We started from an 88-residue helical minibinder set against a nucleotidyltransferase.

The target: MIPQKHLKVLRRIYERLSKSDVTWAVTGSLGFALQGIPVEPHDIDIQTDREGAYEIERLFSEFVIEPVKFKESERIRSHFGALMIDGIKVEIMGDIQKRVNDEWEEPVDVNRYRRFVEVEGMKIPVLDLEYEYQAYLKLGRIEKAEMLRRFLAERKSGRDSLF

The starting design: HVREDARQREALKEELLQQLESLYARLRAQGRSEEEAKYVRREFLHLSAVFLKSLGRAIARGDHEAFQKEYRYARQRTAEFERDALNQ

The two are predicted to dock like this:
């Protein structure tokens, strides 16, 4: 069950972004919870493209705690920014890239990997769990990847039992 | 206010174009590679385009209050971008 404080912040995000051309999707723990994984959400994590990151920052300028800038670590880089809305940190990652075999992959095409979840009258875009599983494998985050693998296996088993 | 806002937006566009070329030149003078300086210039262009588009929409709908708020933010944000880029 998703906490009301997260749903309130998500609604504000949804309302402003629905009036824009931004391509976005919820990822991370809230994205997992929206897709049925029994985890408690923490931050709200949003993936978008480069211009989407700057546009989200502009649209929420009163909440900005970290203006969007390019950030690179060993295995991940993005146009990263952060908001604080009603005590919830919202992280923005534009054109996220993963480093695999010493090469940076092309930026993730959010539109290709997003799905929509209906919640309280909102059609919330989320990143597909199979994509998230593969992404965590690439980043070497084995515990998160294994959690997703188990859930996906259970969902597949349930579907196969219907045949 | 529409004509006044339109003149302000056009002046900002010209200023941002000058800043874009100045930023490239200054990064090169610091010893940054051509590839890196071109990348930063491209990022500044993308950021600027977001603001100019937003200001244009405010003018089109006659929303002077929104125009003023967004104009102030655009100037602050592009100056911050420039400072950060030159201090890396």
């Amino acid at each position: 069950m998703i906490p009301q404080k997260h749903l309130k912040v998500l609604r504000r995000i949804y309302e402003r972004l629905s009036k824009s051309d931004v391509t976005w999707a919820v990822t991370g723990s809230l994205g997992f919870a929206l897709q049925g994984i029994p985890v408690e959400p923490h931050d709200i994590d949003i993936q978008t493209d480069r211009e989407g990151a700057y546009e989200i920052e502009r649209l929420f300028s009163e909440f900005v705690i970290e203006p969007v800038k390019f950030k690179e670590s060993e295995r991940i880089r993005s146009h990263f920014g952060a908001l604080m809305i009603d005590g919830i940190k919202v992280e923005i990652m534009g054109d996220i890239q993963k480093r695999v075999n010493d090469e940076w992959e092309e930026p993730v095409d959010v539109n290709r990997y997003r799905r929509f979840v209906e919640v309280e009258g909102m059609k919330i875009p989320v990143l597909d769990l199979e994509y998230e599983y593969q992404a965590y494998l690439k980043l070497g985050r084995i515990e998160k990847a294994e959690m997703l693998r188990r859930f996906l296996a259970e969902r597949k088993s349930g579907r196969d039992s219907l045949f | 206010h529409v004509r006044e806002d339109a003149r302000q937006r056009e002046a900002l566009k010209e200023e941002l174009l000058q800043q874009l070329e100045s930023l490239y030149a200054r990064l090169r003078a610091q010893g940054r590679s051509e590839e890196e300086a071109k990348y930063v210039r491209r990022e500044f262009l993308h950021l600027s385009a977001v603001f100019l588009k937003s200001l244009g929409r405010a003018i089109a709908r006659g929303d002077h209050e929104a125009f003023q708020k967004e104009y102030r933010y655009a100037r602050q944000r592009t100056a911050e971008f420039e400072r950060d880029a030159l201090n890396q």

Both the structures and the outcomes here were computed rather than measured, so real binding may differ.

The binder lay on the target with its second and third helices. On helix 2, binder E43 and H46 met target R50, while binder L47 and V50 rested against target Y54, and binder F51 and S54 against target R58. From helix 3, binder E70, R77 and D84 made salt bridges to target R58, E57 and K69, respectively. Each mutant was built on the best design so far and compared with it.

## Mutant 1: H46E

Binder H46, on helix 2, hydrogen-bonded to target R50 and E51. With glutamate there, the mutant was predicted to perform on par with the starting design, so histidine stayed. The glutamate formed a salt bridge with target R50, and binder K53 gained one with target E51, while binder R77 slipped off target P67. Extra charge pairs did not guarantee a better design.

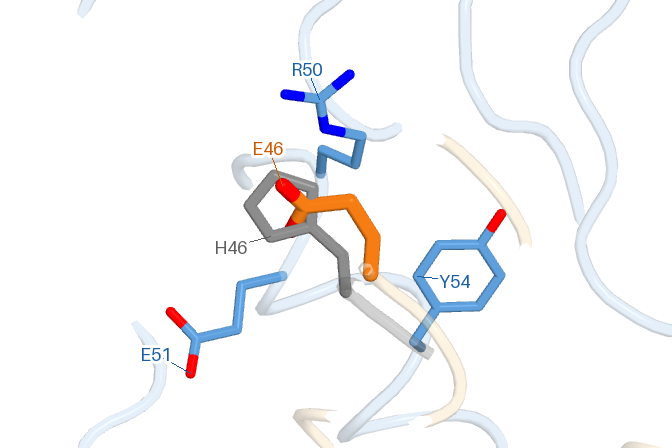
H46E beside target R50, E51 and Y54, with the old side chain gray, the new one orange and target residues blue. The close-ups each come from a single predicted structure, whose polar contacts are dashed; a bond that most other predictions lack is treated as absent in the text.

## Mutant 2: F81L

Binder F81, on helix 3, only grazed target Y54. In the model, F81L appeared to leave the binder worse at binding, and it was dropped. No reliable pose emerged. So faint a contact hardly explains the loss, though the ring may have supported the binder's own packing.

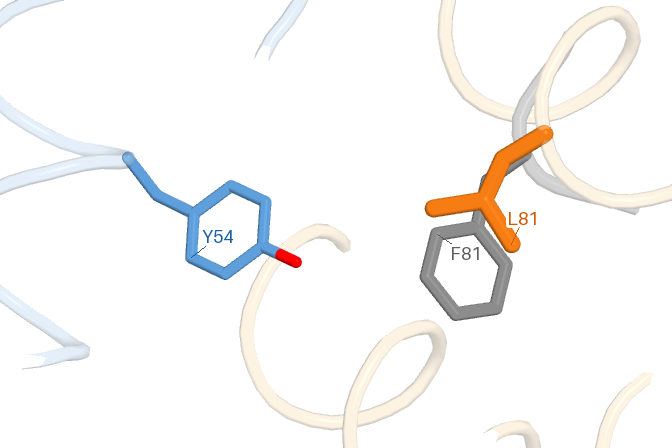
F81L near target Y54.

## Mutant 3: E43K

Binder E43, on helix 2, made a salt bridge with target R50 and hydrogen bonds to target Y54 and H79. After E43K, the binder was expected to bind more loosely, and glutamate remained. The mutant could not be placed with confidence. Reversing the charge probably turned attraction to the target's arginine into repulsion.

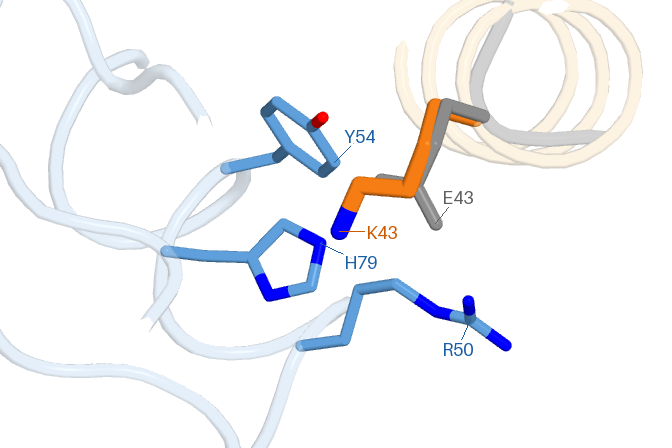
E43K laid onto the earlier design's pose, with target R50, Y54 and H79.

## Mutant 4: H46V

Valine replaced the binder histidine that hydrogen-bonded to target R50 and E51. The computed verdict on binding was favorable, and this became the best design so far. Valine nestled against target R50 and Y54, and binder K53 gained a salt bridge to target E51. That bridge had also appeared with H46E, without net benefit, so compact nonpolar packing seemed the likelier reason.

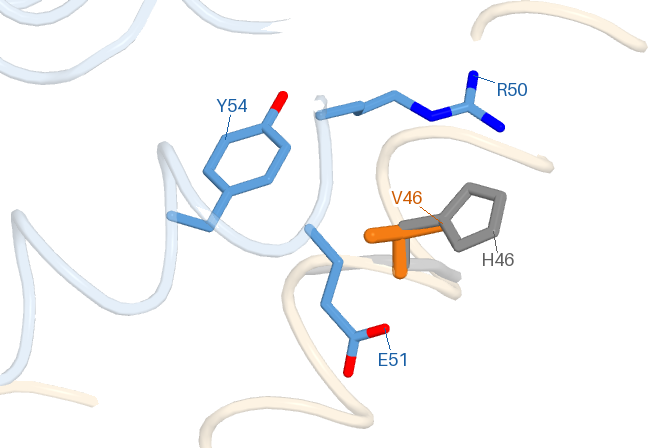
H46V with target R50, E51 and Y54.

## Mutant 5: V46F

Next, binder V46, lying against target R50 and Y54, became phenylalanine. What followed was a predicted impairment of binding, so valine stayed. The ring touched the same two target residues, and binder E43 picked up packing against target H79. The contacts showed no obvious fault, but the site may have suited a smaller side chain.

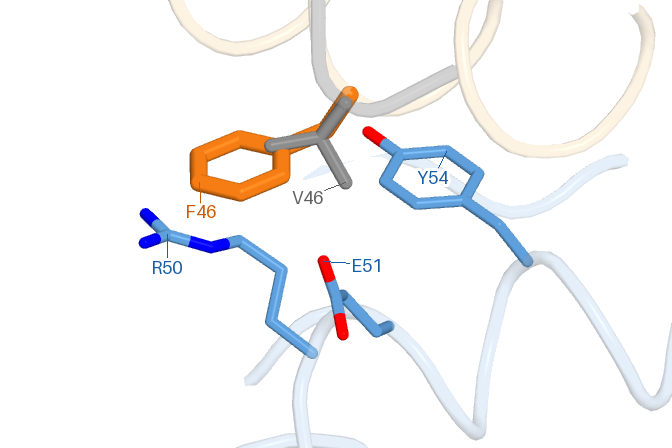
V46F with target R50, E51 and Y54.

## Mutant 6: E70Y

Binder E70, on helix 3, formed a salt bridge with target R58. Tyrosine there seemed to hurt modelled binding and was not kept. It leaned on the arginine without pairing with its charge, and the bridge from binder K53 to target E51 also vanished. An aromatic ring was apparently a poor substitute for a carboxylate.

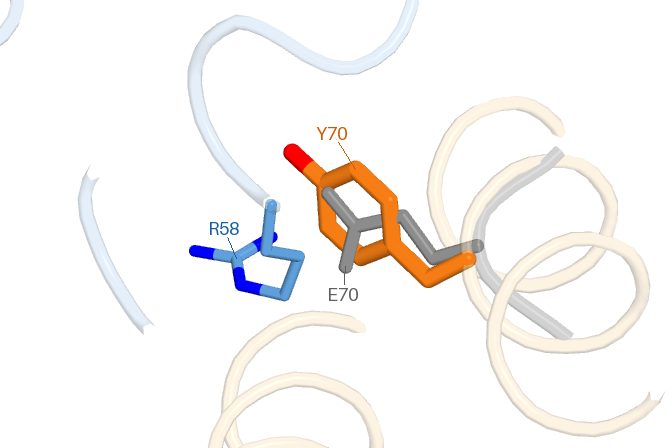
E70Y beside target R58.

## Mutant 7: V50S

Binder V50 sat on helix 2 against target Y54. The serine mutant was predicted to perform far worse than the best design so far and was set aside. It had no dependable pose. Serine is smaller and polar, so it probably took away nonpolar cover from the target's tyrosine ring.

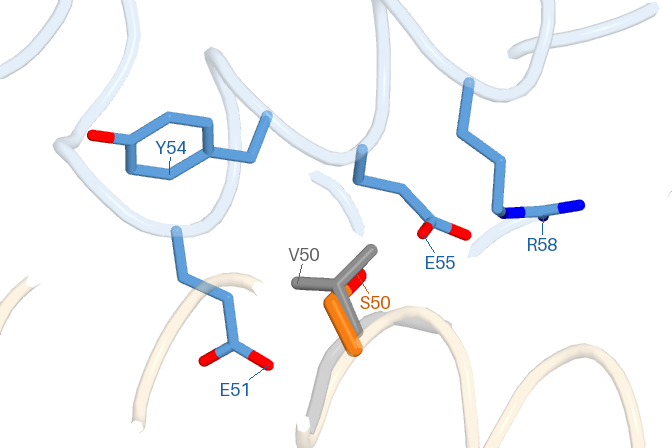
V50S laid onto the earlier design's pose, with target E51, Y54, E55 and R58.

## Mutant 8: Y39R

By this point binder Y39, on helix 2, only brushed target R50, F70 and H79. In the model, Y39R appeared to leave the binder far better at binding, and it was carried forward with H46V. Arginine lay against target F70, and binder R42 settled against target R50, although binder E43 lost its bridge to that residue. The long side chain, with its flat charged tip, may have reached an aromatic surface that tyrosine had used poorly.

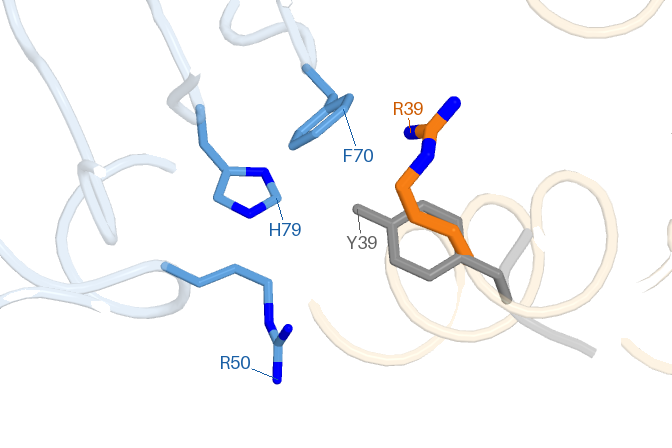
Y39R with target R50, F70 and H79.

## Mutant 9: R57V

Binder R57, on helix 2, sat close to another positive charge, target R58. After R57V, the binder was expected to bind far more loosely, so arginine stayed. Valine made no consistent contact with the target. Removing a like-charge neighbor did not explain the loss. The arginine had bridged to target E55 in the starting design, however, and may still have offered some attraction there.

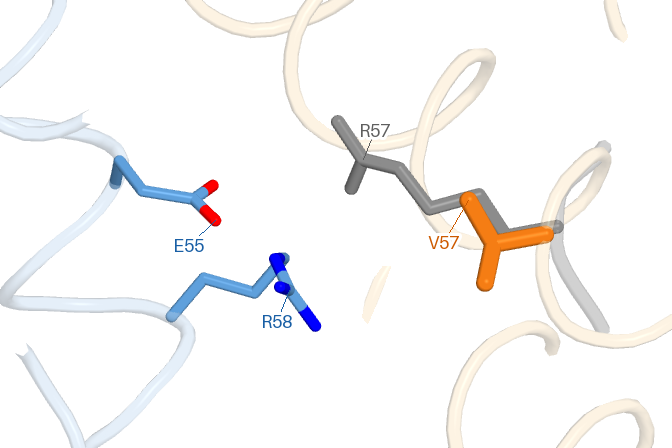
R57V near target E55 and R58.

## Mutant 10: Y73R

Binder Y73, on helix 3, hydrogen-bonded to target E57 and rested on target S61. For Y73R, the computed verdict on binding was strongly unfavorable, and tyrosine was retained. The model found no convincing pose. Arginine could in principle have paired with the glutamate, so the shape of the ring and the placement of its hydroxyl probably mattered more than charge.

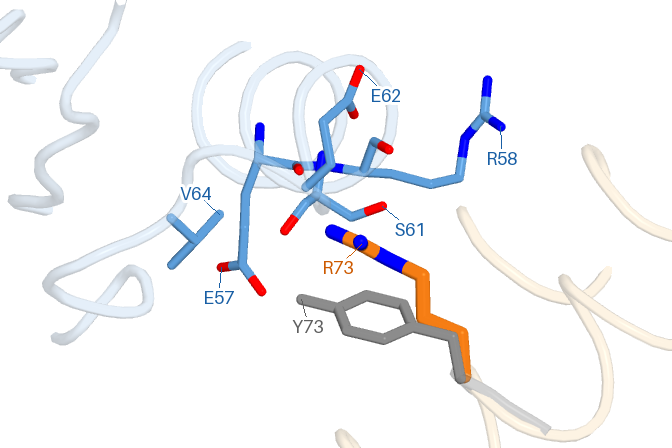
Y73R laid onto the earlier design's pose, with target E57, R58, S61, E62 and V64.

## Mutant 11: V46D

Binder V46, now touching target E51 and Y54, was changed to aspartate. The result was a large predicted loss of binding, and valine again stayed. Aspartate bridged to target R50 but sat near the negative charge of target E51, and binder E43 lost its hydrogen bond to target Y54. Repulsion plausibly outweighed the bridge. The longer glutamate, which had merely matched histidine, may have had more freedom to avoid it.

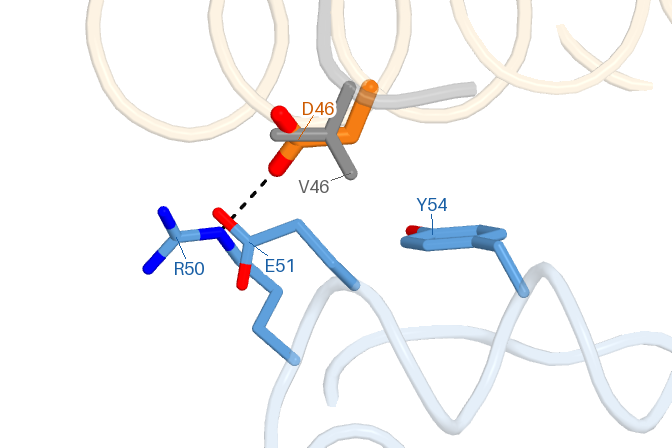
V46D with target R50, E51 and Y54.

## Mutant 12: E70D

Binder E70 both lay against target R58 and paired with its charge. Shortening it to aspartate seemed to help modelled binding, and E70D joined the best design so far. Both contacts survived, and binder E43 regained its bridge to target R50. The shorter acid perhaps held the same pairing with less flexibility, or let the helices seat better.

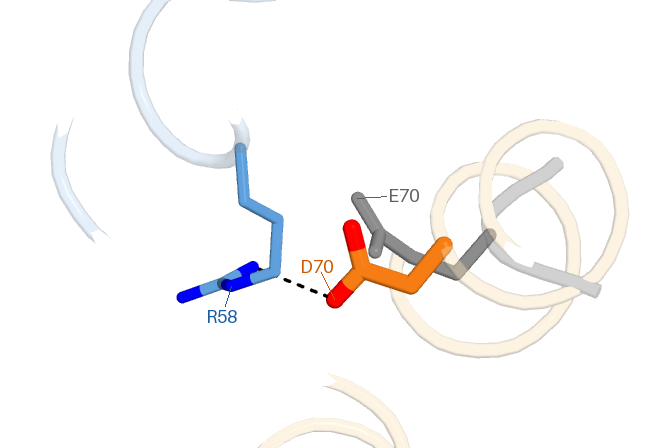
E70D beside target R58.

## Mutant 13: D70Y

Tyrosine then replaced binder D70, the salt-bridge partner of target R58. This mutant was predicted to perform far worse than the best design so far and was discarded. As with E70Y, packing against the arginine remained, while the charge pair disappeared along with the bridge from binder K53 to target E51. Both tyrosine mutants suggested that this position needed a negative charge.

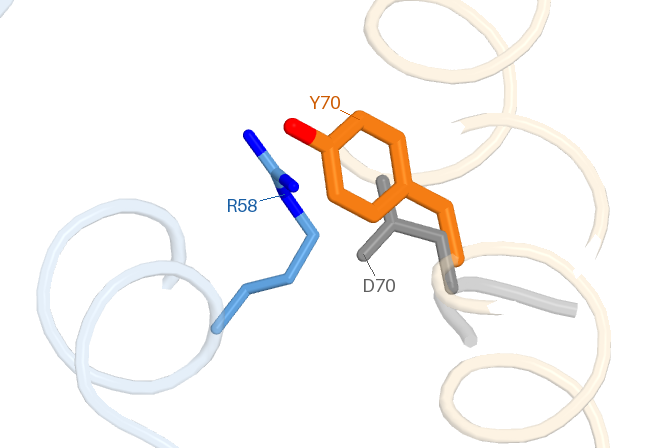
D70Y beside target R58.

## Mutant 14: R77K

Binder R77, on helix 3, bridged to target E57, pressed against target P67 and hydrogen-bonded to the backbone of target V68. In the model, R77K appeared to leave the binder far worse at binding, so arginine remained. The mutant's placement was uncertain. Lysine kept the charge, but its single amino group probably could not serve several partners as arginine's broad guanidinium group had.

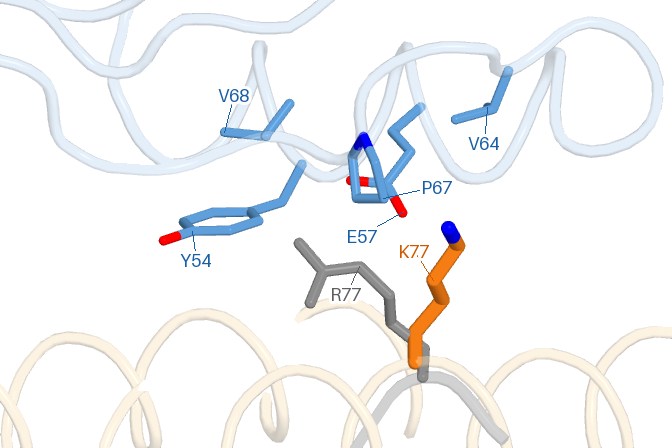
R77K laid onto the earlier design's pose, with target Y54, E57, V64, P67 and V68.

## Mutant 15: K53R

Binder K53, on helix 2, formed a salt bridge with target E51. After K53R, the binder was expected to bind much as before, and lysine stayed. Arginine made the same bridge, and binder R57 gained one to target E55. Here, in contrast to binder position 77, either positive side chain seemed sufficient.

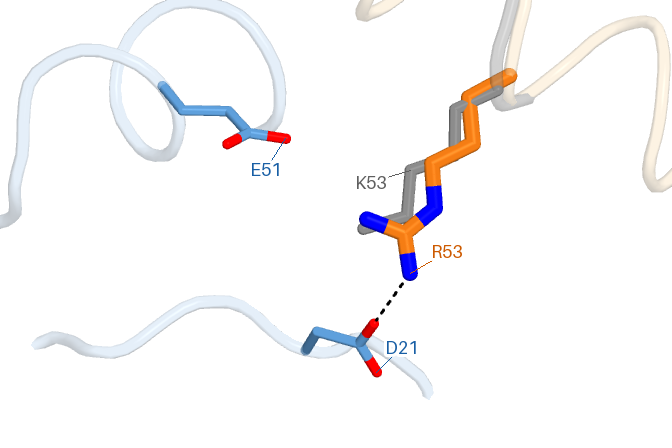
K53R near target D21 and E51.

## Mutant 16: E43D

Binder E43 bridged to target R50 and hydrogen-bonded to target Y54 and H79. For E43D, the computed verdict on binding was favorable, and the mutation was carried forward. Aspartate only skimmed those residues and target F70, but salt bridges appeared from binder R57 to target E55 and from binder D84 to target K69. The local contacts did not explain the gain. A shorter acid may have let other parts of the interface settle.

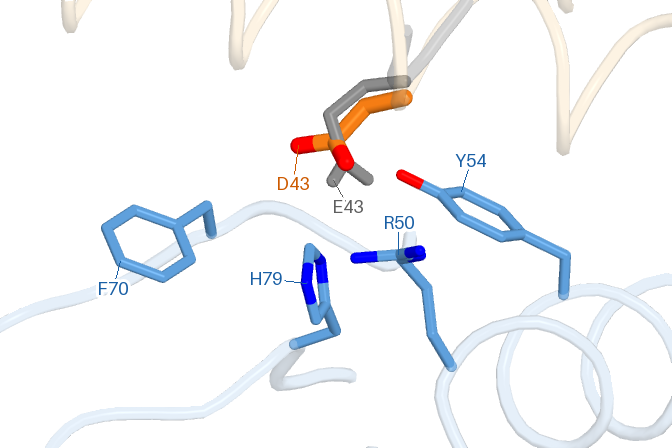
E43D with target R50, Y54, F70 and H79.

## Mutant 17: D70E

Binder D70, still paired with target R58, was changed back to glutamate. What followed was a predicted weakening of binding, so aspartate stayed. Glutamate kept the packing and the bridge, but binder R77 lost touch with target P67, and binder D84 lost its bridge to target K69. The extra methylene may have nudged helix 3, consistent with the earlier preference for aspartate.

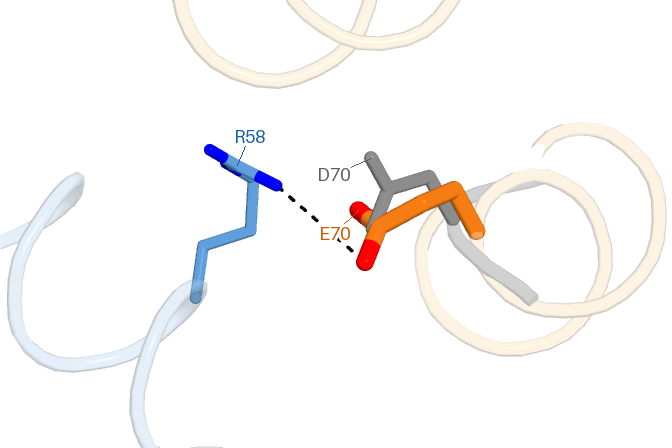
D70E beside target R58.

## Mutant 18: F81W

Binder F81 still made only glancing contact with target Y54. Enlarging it to tryptophan seemed to hurt modelled binding, and phenylalanine was retained. Tryptophan likewise hardly reached the tyrosine. Binder D43 gained a bridge to target R50, but binder R57 and D84 lost theirs to target E55 and K69. Since leucine had also fared worse, phenylalanine may have been the size that best supported the helices.

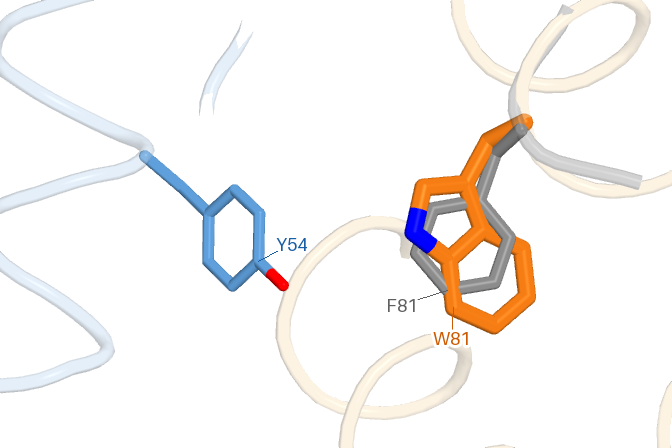
F81W near target Y54.

## The final design and what the target wants

The best design overall was mutant 16, carrying Y39R/E43D/H46V/E70D. It was predicted to bind far better than the starting design, and its interface was modelled with confidence.

Its sequence: HVREDARQREALKEELLQQLESLYARLRAQGRSEEEAKRVRRDFLVLSAVFLKSLGRAIARGDHEAFQKDYRYARQRTAEFERDALNQ

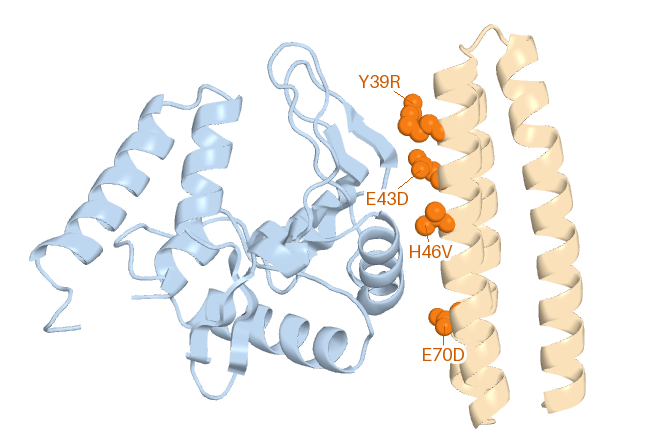
The whole final complex, with the target pale blue, the binder pale orange and side chains that differ from the start as orange spheres.

On helix 2, the predictions favored a compact nonpolar patch over target Y54, formed by binder V46, V50 and the unvaried L47. Around it they favored arginine at binder position 39 against target F70, arginine at binder position 57 near target E55, and a short acid at binder position 43. Either lysine or arginine served at binder position 53, opposite target E51.

On helix 3, they favored binder D70 for target R58, binder Y73 for target E57 and S61, and binder R77 for target E57 and the nearby loop. Binder F81 was preferred to both alternatives, although it scarcely met the target.

In the binder, the predictions argued against a bulky ring or an acid in place of V46, a small polar residue at 50, a positive charge at 43, and giving up the charge at 57 or 70. They also disfavored arginine at 73 and lysine at 77. Across this surface, complementary charge seemed to help most when the side chain also had the length and shape to fit.